User: The target is a response regulator, with this sequence: MCKTLMIDDNPIEHLIMQKLFDHYEVFEDTAHTLDGSTIISFLEENHQDLSVLPDVIFLDLHMPYSGWQFLTDLEHLMPSLHKQPDVFIVSSSIDYRDKQRANEFSAVKGFISKPLPKQKLDEIVGIYLPNKIMAN

The starting design is a 66-residue minibinder: NPDRRLSPRLFRRLLRRMQRIMRRSGGRVRVLPGRSASFTIRRGDPAQRRAGLELLEIFIDVAAAQ

Expert: All structures and effects on binding here come from a structure prediction model, so they are plausible guesses and not measurements.

User: The first step is R42Y. On the binder's second strand, R42 forms a salt bridge with target D29 and lies near the like charge of target K3. What happens?

Expert: The variant ranks lower, so the starting design remains the template, the best design so far. The model cannot place the variant reliably. Losing the attraction to D29 may outweigh any relief from K3.

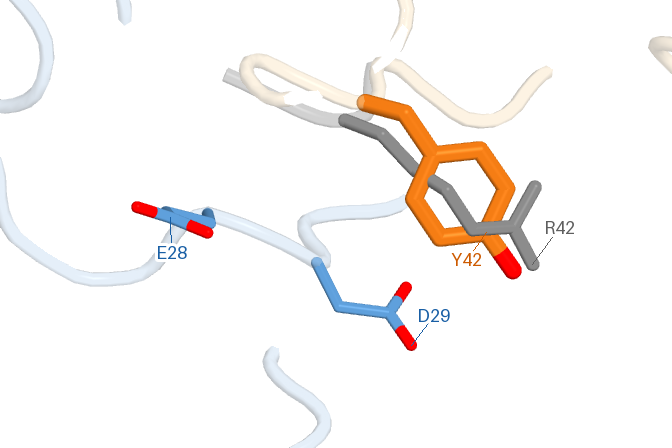
R42Y, with the old side chain in gray, the new one in orange, and target E28 and D29 in blue. Each close-up shows one of several predicted models, with close polar atoms joined by dashes; a bond that most other predictions lack is treated as absent in the text.

User: What about I41Q? Binder I41 rests against target Q18 and H32, and its backbone pairs with that of target T30.

Expert: Predicted binding is greatly reduced, and no dependable pose emerges. Glutamine probably puts a polar group where the interface needs nonpolar packing.

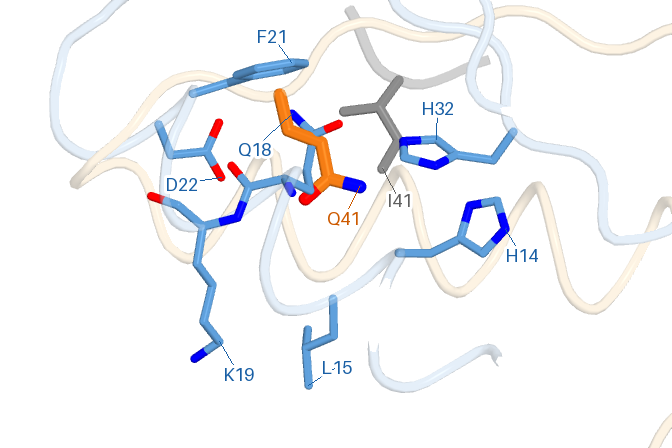
I41Q laid onto the template's pose, with target H14, L15, Q18, K19, F21, D22 and H32.

User: In the loop after that strand, the backbone of G44 hydrogen-bonds to target E28. How does G44S do?

Expert: It is predicted to boost binding and joins the template. Serine keeps the backbone bond and adds one from its hydroxyl to E28, which likely secures the loop.

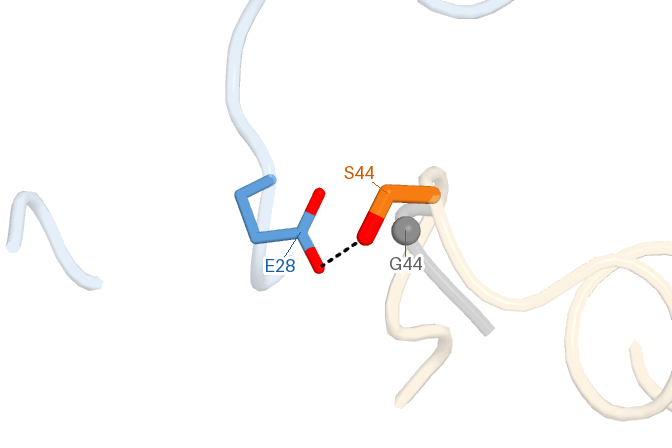
G44S beside target E28.

User: This step combines T40E, R42L and L56V. In the template, T40 grazes target D29, T30 and A31, and R42 brushes target E28. L56, on the binder's second helix, sits against target H14 and L15.

Expert: The calculation strongly disfavors the combination and gives no trustworthy pose. Adding a negative charge and removing a positive one near acidic E28 and D29 could be responsible, as could the shorter valine, but the effects cannot be separated.

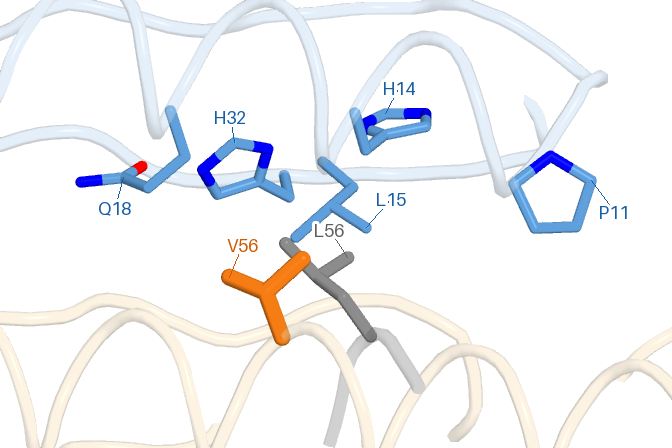
L56V with target P11, H14, L15, Q18 and H32.

User: And S44H? S44 bonds to target E28 through both backbone and side chain.

Expert: This ranks lower, so serine stays. Histidine retains only the backbone bond, supporting the idea that the small hydroxyl is what helps here.

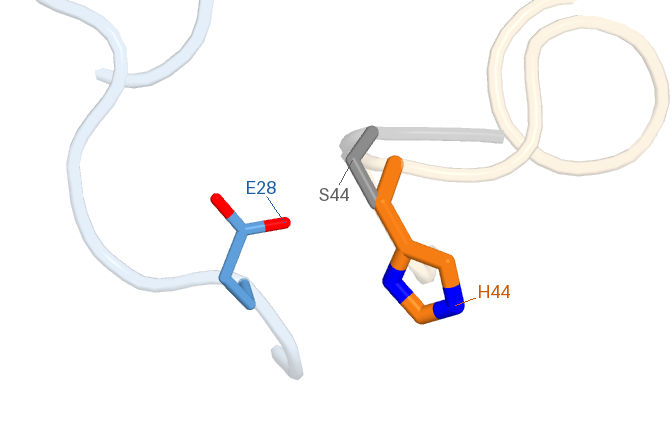
S44H next to target E28.

User: Loop residue R43 lies against target F21, D22, E25, V26 and E28. It hydrogen-bonds to the backbones of the last three and forms a salt bridge with E28. What does R43E do?

Expert: By the model, the variant is far less likely to bind, and its placement is uncertain. Glutamate cannot donate arginine's side-chain hydrogen bonds and is presumably repelled by this acidic patch.

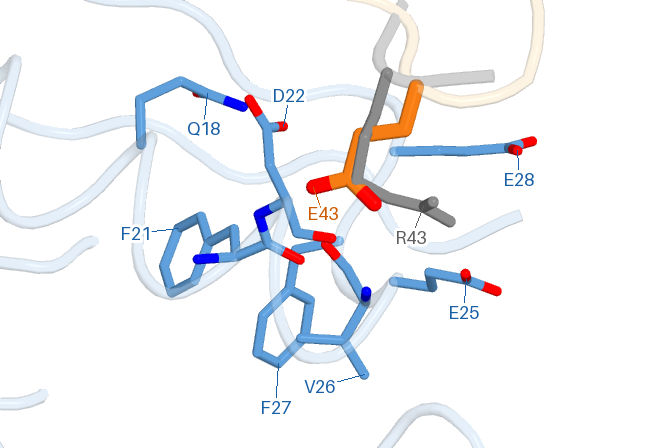
R43E among target Q18, F21, D22, E25, V26, F27 and E28.

User: Back on the second strand, S38 touches target T33. What about S38L?

Expert: Predicted binding is improved, and the mutation is carried forward. Leucine reaches target A31, I39 and F42, while the backbone of binder A37 gains a hydrogen bond to target T33. Covering that hydrophobic patch is the likely benefit.

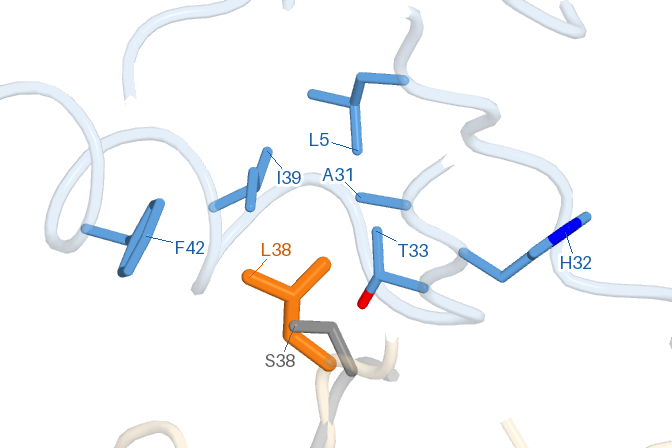
S38L with target L5, A31, H32, T33, I39 and F42.

User: On the second helix, L53 leans on target Q18. How does L53V compare?

Expert: It ranks about the same, and the template keeps leucine. Valine meets target L15 instead, while binder I60 loses touch with L15, so the packing seems to shift without a net gain.

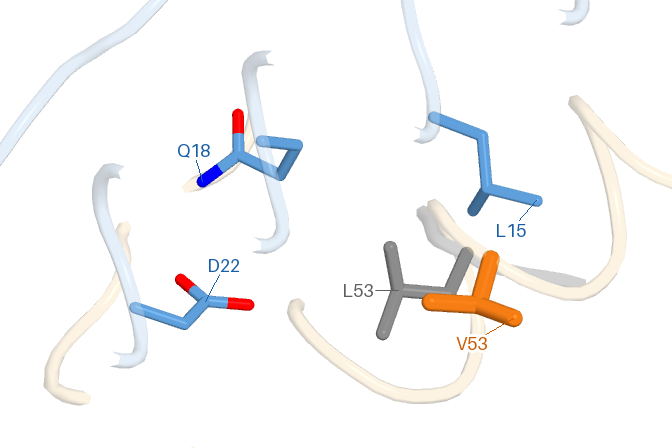
L53V near target L15, Q18 and D22.

User: Further along that helix, I60 nestles against target P11, I12 and L15. What comes of I60M?

Expert: It is predicted to diminish binding sharply. Methionine touches the same residues, so the contacts do not explain the drop. Perhaps the stiffer, branched isoleucine fits this surface better.

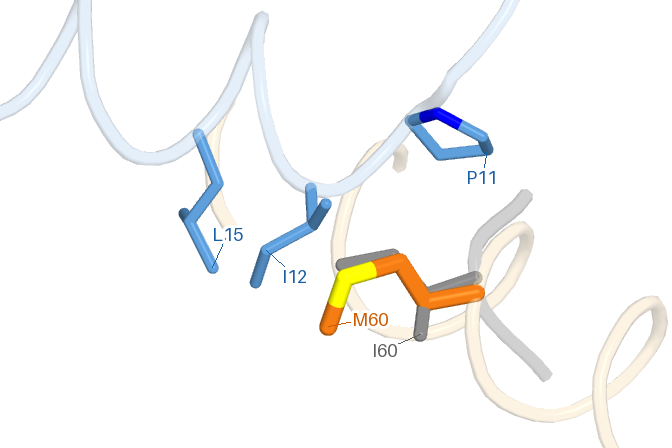
I60M against target P11, I12 and L15.

User: Now L56I and F59L together, on the same helix. L56 contacts target H14 and L15, and F59 contacts target P11 and L34.

Expert: The pair is favored by the calculation, and both enter the template. I56 keeps the same partners, L59 keeps P11 but not L34, and binder P33 now meets target T38. The helix may sit more comfortably, though neither mutation can take the credit alone.

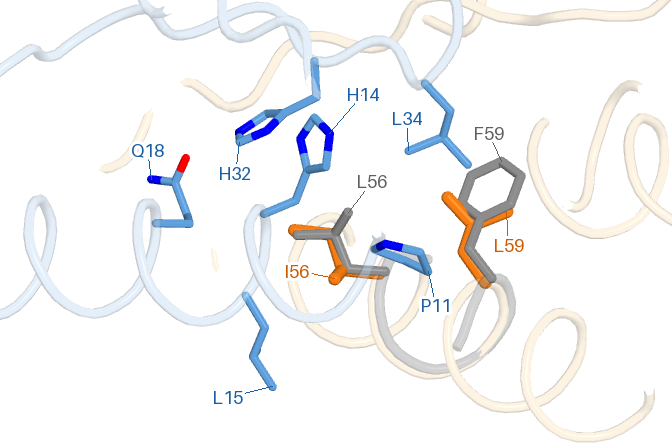
L56I and F59L with target P11, H14, L15, Q18, H32 and L34.

User: D3, in the binder's N-terminal loop, only skims target L34. What about D3L?

Expert: The variant ranks higher and becomes the template. L3 itself has no stable contact with the target. Elsewhere, binder N1 gains a hydrogen bond to target D35, binder S36 and T40 meet target T38 and D29 respectively, and binder P33 leaves T38. The benefit looks indirect, possibly from removing a negative charge in the vicinity of D35.

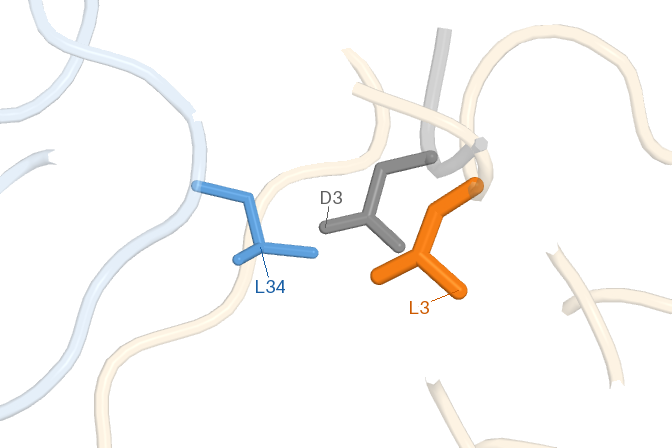
D3L with target L34.

User: The next step makes R30V, F39I and R49H. R30, on the first strand, touches target F42. F39, on the second, lies against target H32 and pairs with its backbone. R49, on the second helix, touches target D22.

Expert: Predicted binding is reduced, so none is kept. V30 loses F42, I39 holds only the backbone bond, and binder L38 loses target A31 and I39. The lost packing apparently outweighs the gains, which include a hydrogen bond from H49 to target D22, but no single mutation can be blamed.

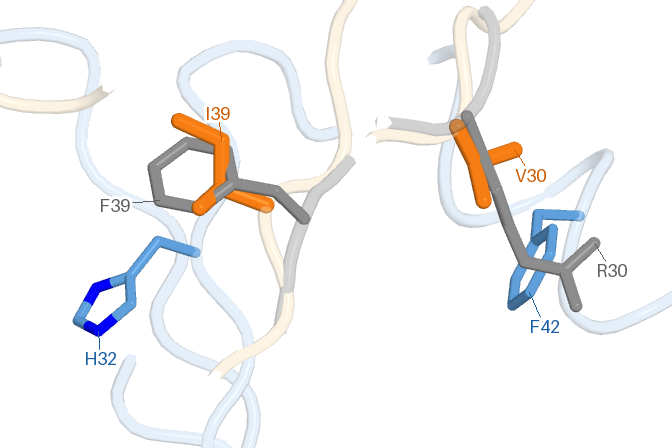
F39I and R30V with target H32 and F42.

User: What about R49A with I56F? R49 rests on target D22, and I56 on target H14 and L15.

Expert: The model makes this variant less likely to bind. A49 has no lasting contact, while F56 adds target Q18 and H32. Binder L53 gains target L15 and K19, but binder L38 and T40 lose some strand contacts. Losing arginine beside acidic D22 is one possible cause, and crowding by the new ring is another.

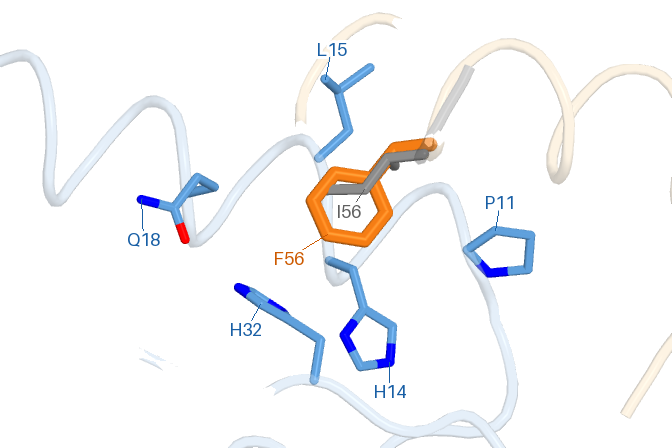
I56F amid target P11, H14, L15, Q18 and H32.

User: Consider L10E, S25A and A37V. L10 and S25, on the first helix, have no consistent target contact. A37, on the second strand, bonds through its backbone to target T33.

Expert: Together they are predicted to boost binding, and all three join the template. V37 keeps the backbone bond, binder S36 gains a hydrogen bond to T33, and binder R42 regains its salt bridge with target D29. Binder N1 and L38 lose target D35 and A31, respectively. Valine suits strands and alanine suits helices, so a steadier fold is a possible explanation, with each mutation's share unknown.

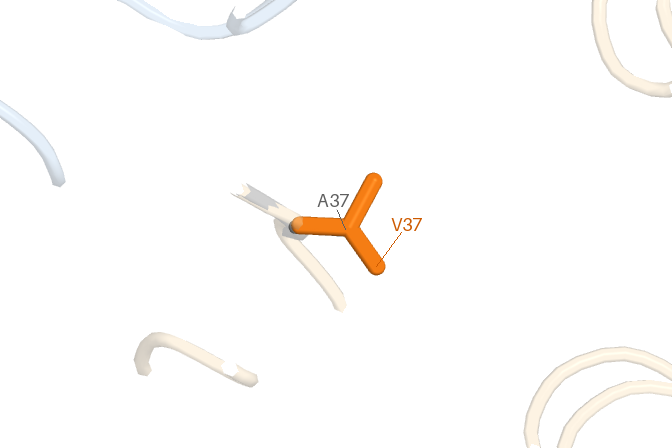
A37V, with no target residue close enough to draw.

User: What does F39T do alone? F39 has its ring against target H32 and a backbone bond to the same residue.

Expert: It ranks far lower. The backbone bond survives, but the packing on H32 disappears. Binder I41 also loses target Q18, and S36 and T40 lose contacts, although R42 and R43 gain some. The ring probably both covers H32 and helps position the strand.

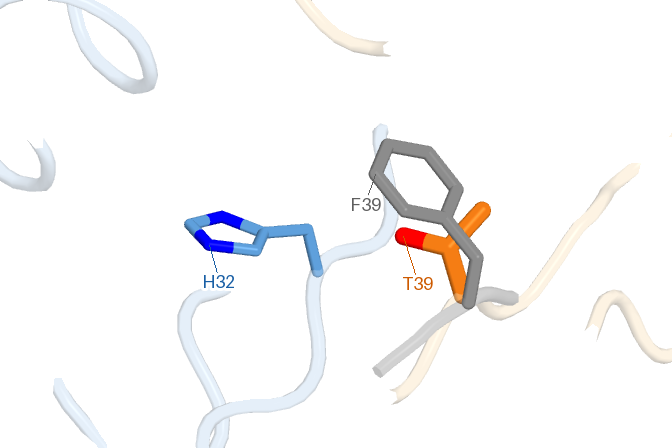
F39T beside target H32.

User: On the first strand, L32 touches target T38 and F42. How does L32S fare?

Expert: Predicted binding is essentially unchanged, and L32 stays. Serine keeps T38 but loses F42, and binder S36 loses its bond to target T33. Binder R30 and L38 may cover F42 well enough already.

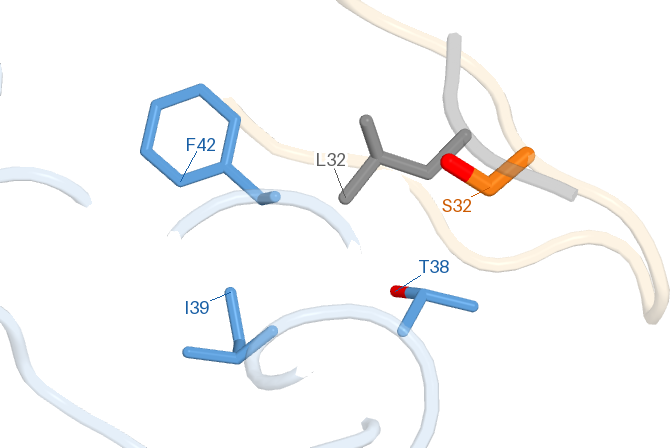
L32S near target T38, I39 and F42.

User: And I56F by itself, where I56 contacts target H14 and L15?

Expert: The calculation has no clear preference, so isoleucine remains. Phenylalanine again adds target Q18 and H32, while binder L53 loses Q18. Since the ring is tolerated, R49A is the likelier cause of the earlier pair's decline, though the template has changed since then.

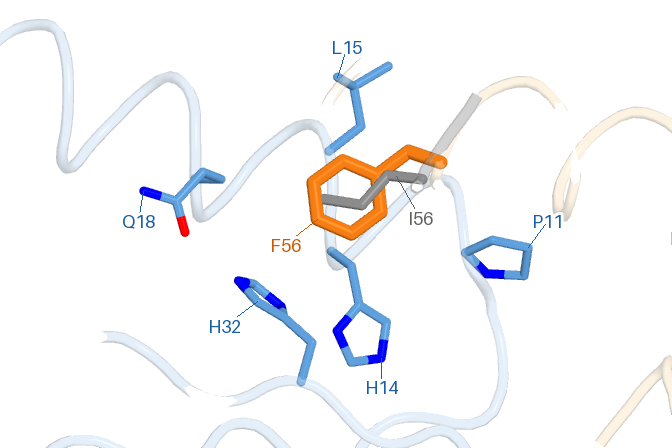
I56F with target P11, H14, L15, Q18 and H32.

User: What about P2A with I56L? P2, in the N-terminal loop, touches target L34, and I56 still sits on target H14 and L15.

Expert: The variant ranks about level with the template and is not adopted. A2 loses L34, L56 keeps both partners, and binder S36 loses its bond to target T33. Leucine and isoleucine appear interchangeable here, which hints, without proving it, that F59L mattered more in the earlier pair with L56I.

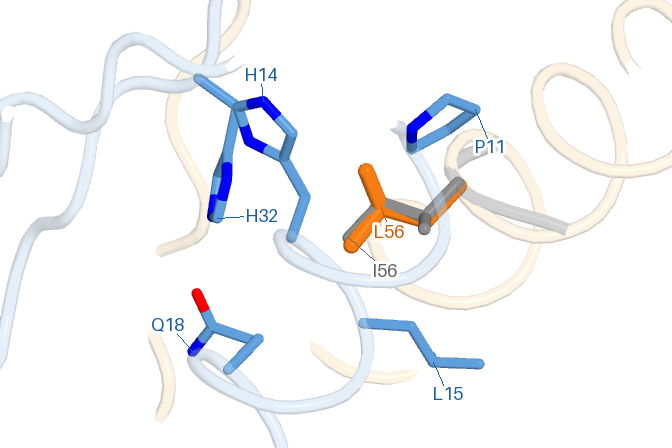
I56L alongside target P11, H14, L15, Q18 and H32.

User: Which design ranks highest overall?

Expert: It is the template carrying D3L, L10E, S25A, A37V, S38L, G44S, L56I and F59L. It ranks far above the start, and its interface is predicted with confidence.

Its sequence is: NPLRRLSPREFRRLLRRMQRIMRRAGGRVRVLPGRSVLFTIRRSDPAQRRAGLELIEILIDVAAAQ

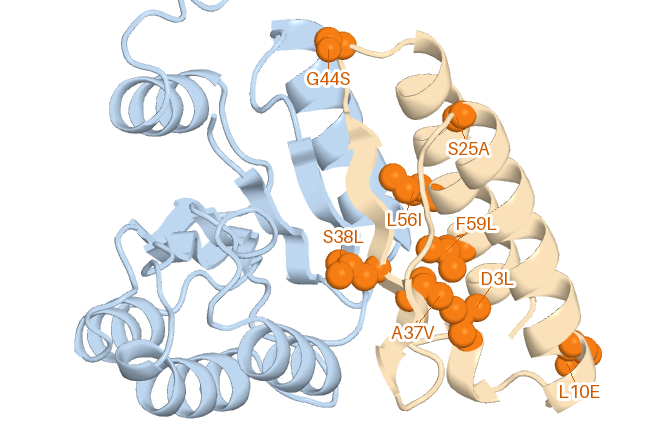
The whole final complex, with the target in pale blue, the binder in pale orange and the side chains that differ from the start as orange spheres.

User: What does this target want from a binder?

Expert: The predictions favor a binder strand that pairs with the backbone of target T30 and H32 and carries substantial hydrophobic side chains. That means leucine at 38 for target I39 and F42, phenylalanine at 39 for target H32, and isoleucine at 41 for target Q18 and H32. The polar residues tried at these positions all rank lower.

Facing the target's acidic D22, E25, E28 and D29, the model prefers positive charge and hydrogen-bond donors: arginine at binder positions 42, 43 and probably 49, with serine at 44. Charge reversal at 43 is strongly disfavored.

Over target P11, I12, H14 and L15, it favors a hydrophobic helix face. Binder position 60 is selective, with isoleucine far ahead of methionine, while leucine serves at 59. There is more freedom at 56, which accepts leucine, isoleucine or phenylalanine, and at 53, which accepts leucine or valine. By these predictions, the changes most worth avoiding are polar residues at 39 and 41, an acid at 43 and methionine at 60.